Student: The target is a Fis family transcriptional regulator from Burkholderiaceae, possibly just one domain of it.

Target sequence: MSKRRRHRGRPARETGALPSVIRFSRGAELQLQLVPHVELEKLRDGTATEESWHTLAFRINVGQMLAQQHFAHAGDVLDAMARGVVAVAEVGKRFRRVGRFGCTGDEFRAIGAALTLTDDMQEATTRRQQLHATQTVYALATQRGAAATGELLPTRHA

Starting binder: MSEIQKKVHKIIKELFEVAFTTGNRDRVDRLIAKIKSLDPETYKEFKKSPGFKYIKYYLFLLKEEEKK

Predicted starting complex, target first:
Amino acid sequence: MSKRRRHRGRPARETGALPSVIRFSRGAELQLQLVPHVELEKLRDGTATEESWHTLAFRINVGQMLAQQHFAHAGDVLDAMARGVVAVAEVGKRFRRVGRFGCTGDEFRAIGAALTLTDDMQEATTRRQQLHATQTVYALATQRGAAATGELLPTRHA
Amino acid sequence: MSEIQKKVHKIIKELFEVAFTTGNRDRVDRLIAKIKSLDPETYKEFKKSPGFKYIKYYLFLLKEEEKK
Repeated sequence: MSKRRRHRGRPARETGALPSVIRFSRGAELQLQLVPHVELEKLRDGTATEESWHTLAFRINVGQMLAQQHFAHAGDVLDAMARGVVAVAEVGKRFRRVGRFGCTGDEFRAIGAALTLTDDMQEATTRRQQLHATQTVYALATQRGAAATGELLPTRHA
Repeated sequence: MSEIQKKVHKIIKELFEVAFTTGNRDRVDRLIAKIKSLDPETYKEFKKSPGFKYIKYYLFLLKEEEKK
């Protein structure tokens, strides 16, 4: 039970002060980011499951949401995220058609780049922004059904 | 979507907020129990979702951080 103490005296009245949002250590944050990257490797090596694909699709759509909400003027970011969304959707469509998960080299690179951008955007956004994006993706996936999860957001930029 | 399903999805949104902000385990457990009690079918689908996987990861990591 330690007393609350500011290392620097912030002069402004911070109503609500710092939010009581829990901050993970750097190592813990990296562990969270690794989860989708591991699932992507499973697409390449043929061990991916339907859960693997859903994890990738969910993460990529969170990244797409972050890009549209907070990086809307960064055309390169929007384009790379859109390529990732299309790629993960194609993987899902192929699975529904032939019953196996796999990705082409181009799809692997597009999904991987989108995951890396999502990690970068997560580090450049607040936990509240990330929470809102995650809640929105969950709501869209629920309303539209799991089969449409790969392209929850329009791939055309606004 | 039924009225009960709508209520459960609102509780799921609160669960995301609690897990991502305070990580209060008693509140998380109570919300999960409430979801399961109100609509077991929606609970089964939620448990399979990547959203639930991330909540479990956040809670697991918070527990590990507190042990240090």

Tutor: Every structure and binding verdict here is a prediction drawn from a modelled interface, not a measurement.

Student: What does F20E do in the binder's first helix?

Tutor: Phe20 has no known partners, since the starting design cannot be placed reliably on the target. The mutant scores below the start, which remains our reference. Its placement is also uncertain, so contacts cannot explain the difference.

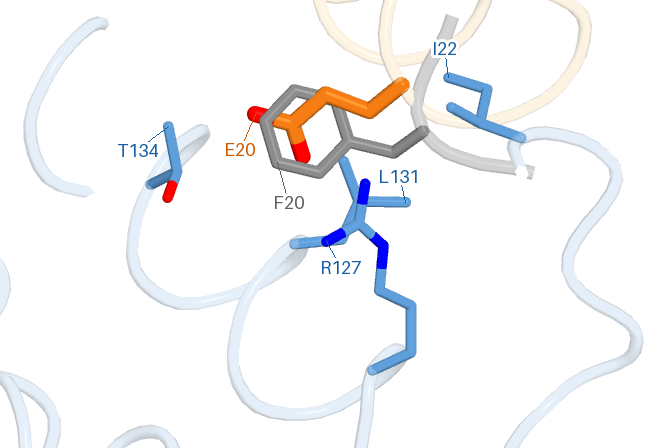
F20E near target Arg127, Leu131 and Thr134, with the old side chain gray, the new one orange and target residues blue. The close-ups each come from a single predicted structure, whose polar contacts are dashed; the text follows the consensus of the predictions, so the two can differ.

Student: What about P50A+G51P, at the beginning of helix 4?

Tutor: Neither original residue has dependable contacts. The pair is predicted to boost binding and becomes the reference. The binder now has a credible placement, with Ala50 against target His54 and Phe58, and Pro51 against the same Phe58. Moving the proline and removing a flexible glycine may settle the start of the helix, though neither mutation is tested alone.

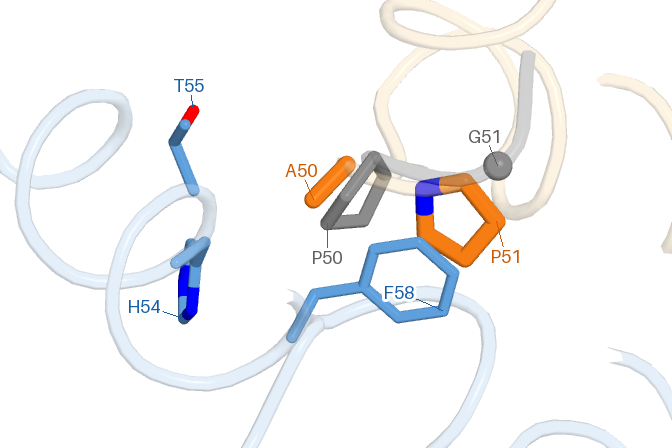
P50A+G51P with target His54, Thr55 and Phe58.

Student: Binder Tyr58, in helix 4, rests on target Phe24 and Leu32. How does Y58S fare?

Tutor: It scores far above the reference and takes its place. Ser58 keeps both neighbours. Binder Phe20 gains a backbone hydrogen bond to target Arg127 and contact with Gln130, while binder Leu61 trades target Phe24 for Ala28. The bulky ring may have kept the two binder helices from seating well.

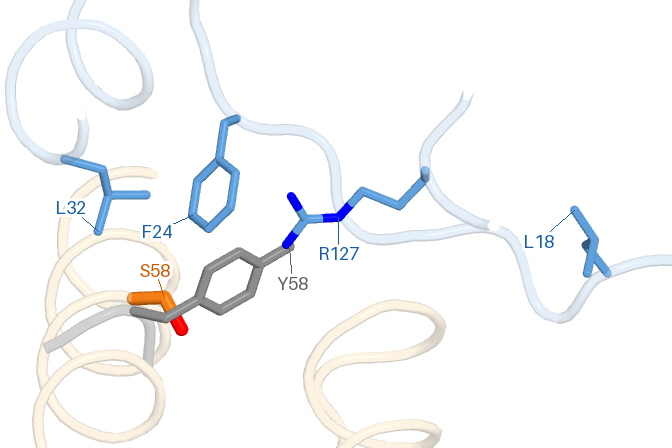
Y58S with target Phe24, Leu32 and Arg127.

Student: What happens with E17R+E65D?

Tutor: Binder Glu17 forms a salt bridge with target Arg128 and touches Leu131. Binder Glu65 hydrogen-bonds to target Ser25, including its backbone, and lies against Ala28. The mutant is predicted to bind far worse. The binder shifts, Arg17 only grazes target Leu131 and Gln135, and Asp65 finds no lasting partner. Arginine may be repelled by Arg128 and aspartate may be too short, but their effects cannot be separated.

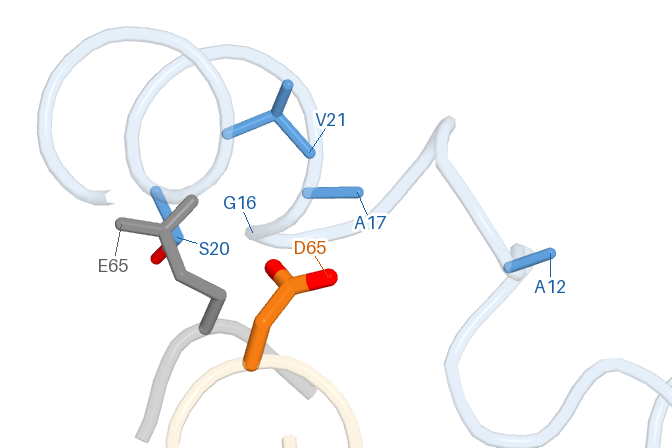
E65D in superimposed models, with target Ala17, Ser20 and Val21.

Student: The binder's last residue, Lys68, has no stable contact with the target. Does K68Q matter?

Tutor: It is predicted to diminish binding greatly. Gln68 brushes target Val21 and the binder moves. Its Thr21 loses a backbone hydrogen bond with target Ile22, and its Ser58 leaves target Phe24 and Leu32. The local contacts do not explain so large an effect.

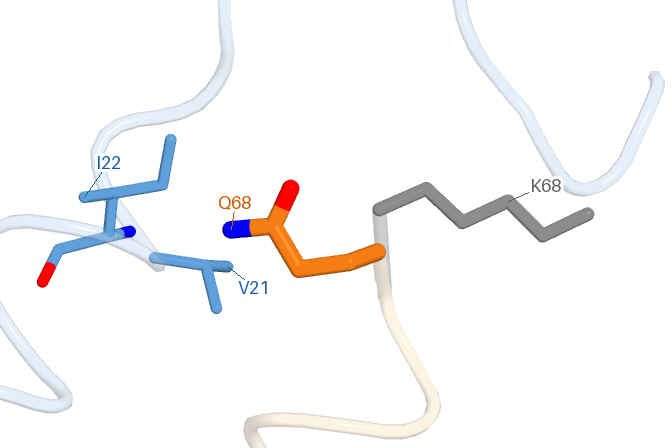
K68Q in superimposed models, with target Val21 and Ile22.

Student: And S49N+A50D?

Tutor: Binder Ser49 sits in a loop without a regular target partner, while Ala50 meets target Phe58. This mutant scores far below the reference and has no trustworthy placement. A charged aspartate beside an aromatic ring is a plausible cause, but Asn49 could contribute.

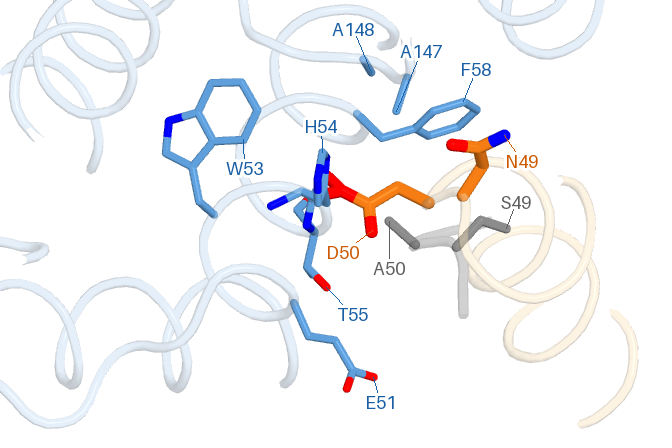
S49N+A50D near target Glu51, His54 and Phe58.

Student: In T22L+E65R, binder Thr22 only skims target Ile22, and Glu65 has those hydrogen bonds to target Ser25. What is the prediction?

Tutor: It is expected to be a much weaker binder, and its position on the target becomes uncertain. Arginine cannot accept hydrogen bonds as glutamate does, which might matter, although Leu22 is not ruled out.

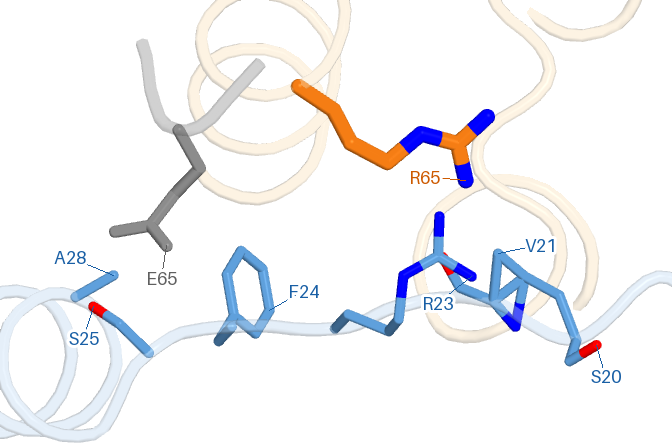
E65R laid onto the reference complex, with target Phe24, Ser25 and Ala28.

Student: How about L61V, in helix 4?

Tutor: Binder Leu61 nestles among target Ala28, Gln31 and Leu32. The mutation is predicted to be severely damaging. Val61 reaches only Ala28, the binder shifts, and its backbone hydrogen bonds to target Arg127 and Ile22 disappear. Valine is also hydrophobic, so leucine's extra reach is probably what counts, perhaps along with its greater preference for helices.

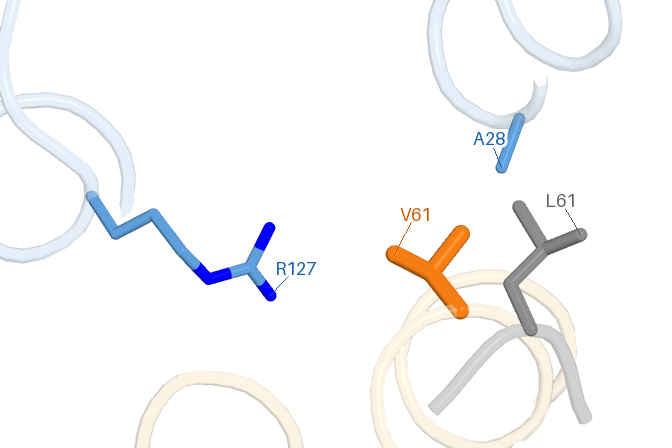
L61V in superimposed models, with target Ala28 and Arg127.

Student: What comes of F16W+E65Q?

Tutor: Binder Phe16 lies along target Thr134, Gln135 and Tyr138, and Glu65 holds target Ser25. The mutant is predicted to bind much worse, and no dependable arrangement emerges. Tryptophan may crowd the target helix, or glutamine may be a poorer partner for Ser25. Every mutant replacing Glu65 so far scores poorly, but each carries another mutation.

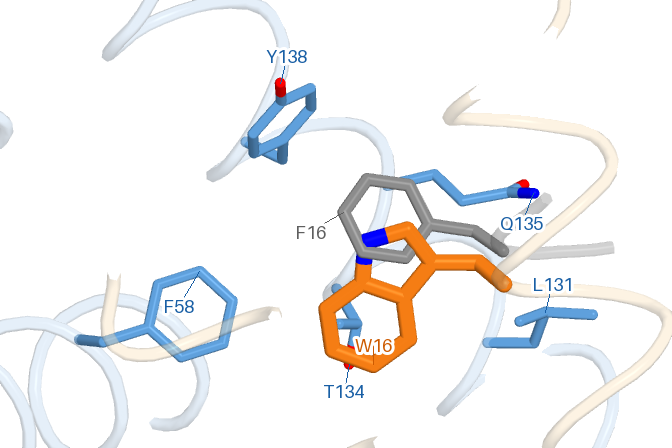
F16W with target Thr134, Gln135 and Tyr138.

Student: Binder Lys13 makes a backbone hydrogen bond to target Gln135, and binder Leu62 touches target Phe24. How does K13L+L62H compare?

Tutor: It is predicted to be advantageous, and both mutations join the reference. Leu13 keeps the hydrogen bond and adds contact with target Gln135 and Tyr138, while His62 stays on Phe24. The binder shifts, so that its Lys53 and Tyr54 hydrogen-bond to target Thr55, although its Thr21 lets go of target Ile22. Leucine's nonpolar surface against Tyr138 could explain the gain, but neither mutation is isolated.

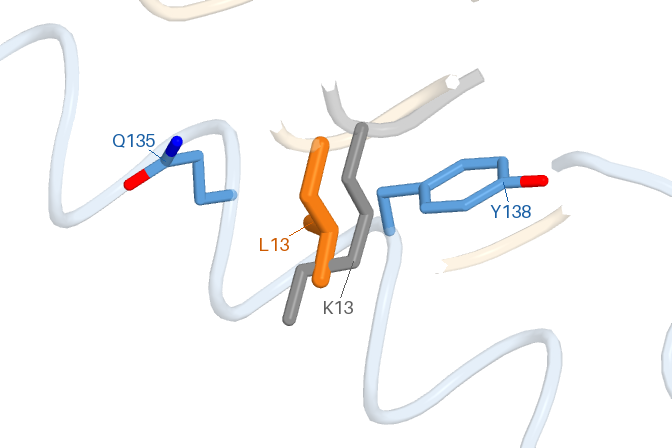
K13L with target Gln135 and Tyr138.

Student: What does K53R+K68Q do?

Tutor: Binder Lys53 has a salt bridge with target Glu51 besides its bond to Thr55, and Lys68 now lightly touches target Ser25. The mutant scores far below the reference. Arg53 preserves both interactions and Gln68 has no firm contact, but the binder moves and its Tyr54 leaves target Thr55. K68Q alone scores poorly on the previous reference, so arginine may not be to blame.

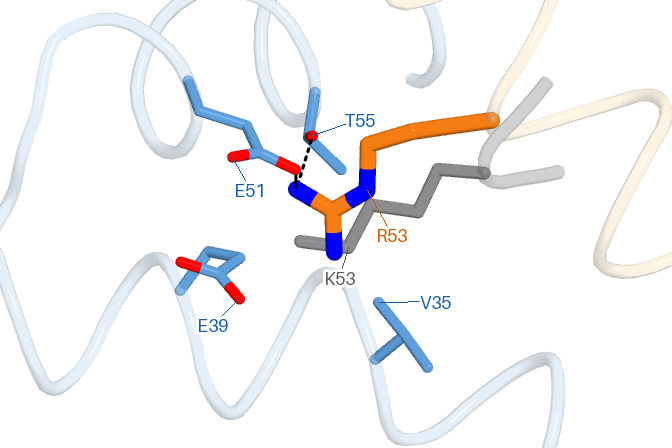
K53R with target Glu39, Glu51 and Thr55.

Student: And F20M+K68Q?

Tutor: Binder Phe20 sits among target Arg127, Gln130, Leu131 and Thr134, with its backbone bonded to Arg127, while Lys68 grazes target Ser25. A far weaker binder is expected. Met20 loses Arg127 altogether, and Gln68 just brushes target His7. As the binder shifts, its Ser58 also loses a hydrogen bond that it makes to Arg127 in the reference. The missing ring may matter, but K68Q again clouds the reading.

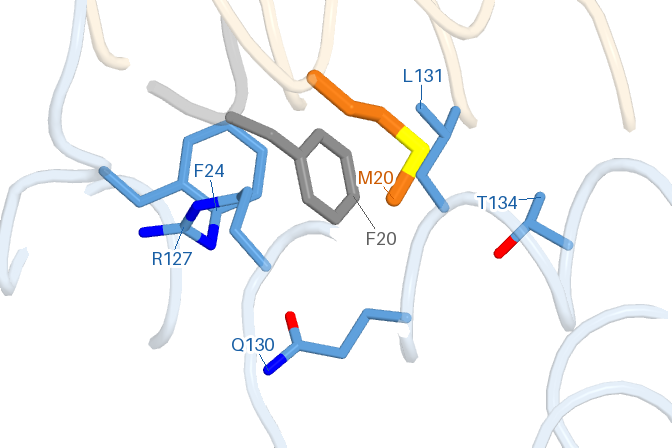
F20M with target Arg127, Gln130, Leu131 and Thr134.

Student: Binder His9, in helix 1, hydrogen-bonds to target Tyr138 and leans on it and Thr142. What about H9L?

Tutor: It is predicted to diminish binding sharply. Leu9 keeps both neighbours and adds target Ala139, but cannot make the hydrogen bond. The binder shifts, breaking the salt bridge from its Glu17 to target Arg128 and the bond from its Ser58 to Arg127. Histidine's directional bond probably helps align the helix in a way that nonpolar contact does not.

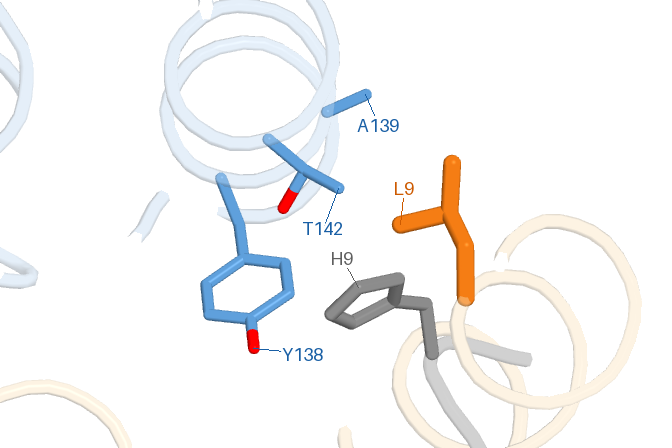
H9L with target Tyr138, Ala139 and Thr142.

Student: Binder Ile12 also touches target Tyr138. How does I12V score?

Tutor: It is predicted to be tolerated, scoring about level with the reference, which keeps Ile12. Val12 still reaches Tyr138, so isoleucine's extra carbon seems to add little.

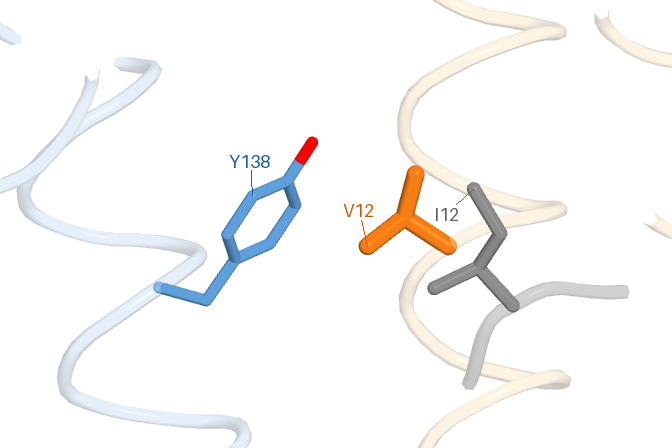
I12V with target Tyr138.

Student: What happens with I12V+F20M, pairing that Tyr138 neighbour with the ring beside target Arg127?

Tutor: The mutant is predicted to bind far worse. Val12 retains Tyr138, and Met20 retains target Gln130, Leu131 and Thr134. But Arg127 again loses binder positions 20 and 58, and binder Tyr54 parts from target Thr55. Since I12V alone changes little, F20M is the likely cause. A flat, rigid ring probably supports Arg127 better than a flexible chain.

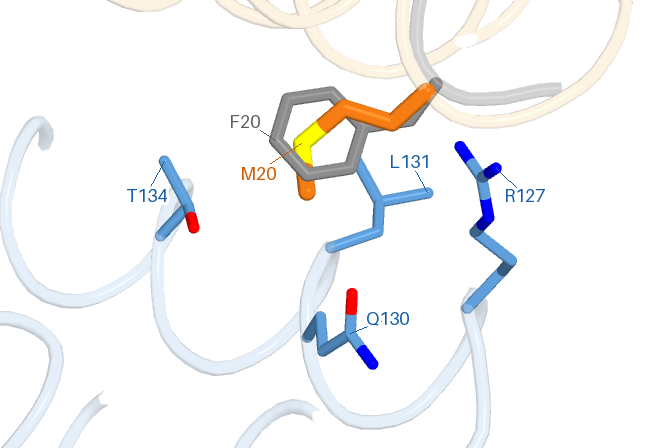
F20M beside target Arg127, Gln130, Leu131 and Thr134.

Student: Binder Tyr57, in helix 4, covers target Leu32 and Val35. What does Y57L give?

Tutor: It scores below the reference, which stays unchanged. Leu57 touches the same residues, and binder Lys53 gains a salt bridge with target Glu39. However, binder Phe60 loses target Ala28 and Leu32, and binder Leu61 loses Glu29. The larger ring may help hold this stretch of helix snugly against the target.

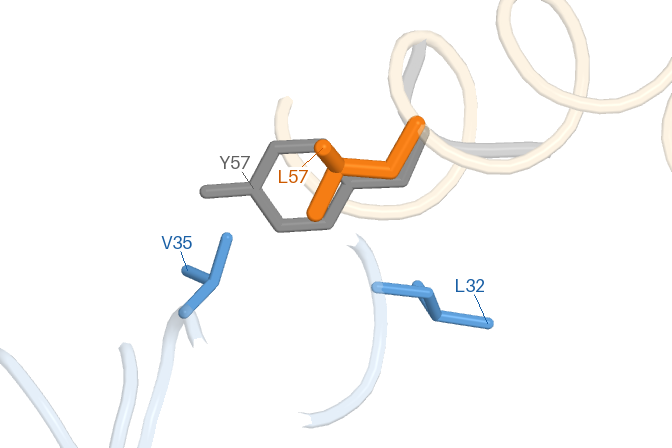
Y57L with target Leu32 and Val35.

Student: Which design is best overall?

Tutor: The one carrying K13L+P50A+G51P+Y58S+L62H. It is predicted to bind far better than the start, with a confidently modelled interface.

Final sequence: MSEIQKKVHKIILELFEVAFTTGNRDRVDRLIAKIKSLDPETYKEFKKSAPFKYIKYSLFLHKEEEKK

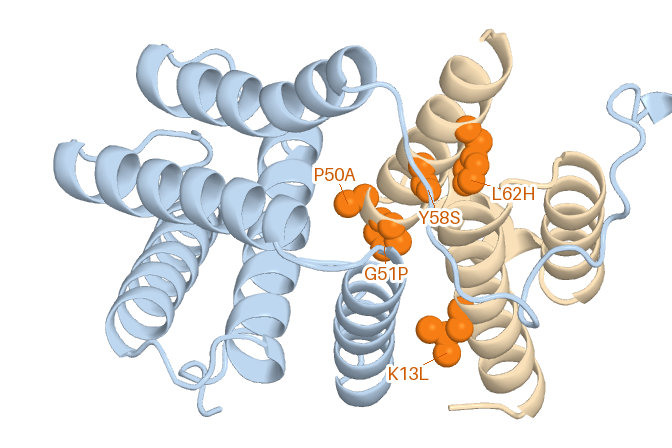
The final complex, with the target pale blue, the binder pale orange and side chains that differ from the start as orange spheres.

Student: So what does this target want from a binder?

Tutor: The predictions favor two helices presenting mostly hydrophobic side chains, aligned by polar contacts. Helix 1 follows the target from Arg127 to Thr142. It does best with a hydrogen-bonding His9 toward target Tyr138 and an aromatic Phe20 beside target Arg127, while position 12 accepts isoleucine or valine. Leu13 and Phe16 also meet Tyr138, and acidic Glu17 pairs with target Arg128, though these positions are varied only alongside others.

Helix 4 begins with compact Ala50 and Pro51 on target Phe58, followed by basic Lys53 at target Glu51 and Tyr54 at target Thr55. Further along, the predictions favor an aromatic Tyr57 over target Leu32 and Val35, a small polar Ser58 bonding to target Arg127, and a full-length Leu61 near target Ala28 and Leu32. His62 touches target Phe24, and Glu65 bonds to the backbone of target Ser25.

The predictions argue against tyrosine at binder position 58, valine at 61, methionine at 20, leucine at 9 or 57 and, for unclear reasons, glutamine at 68. With less certainty, they also favor avoiding a positive charge at 17, a negative one at 50, extra bulk at 16 and the replacement of Glu65.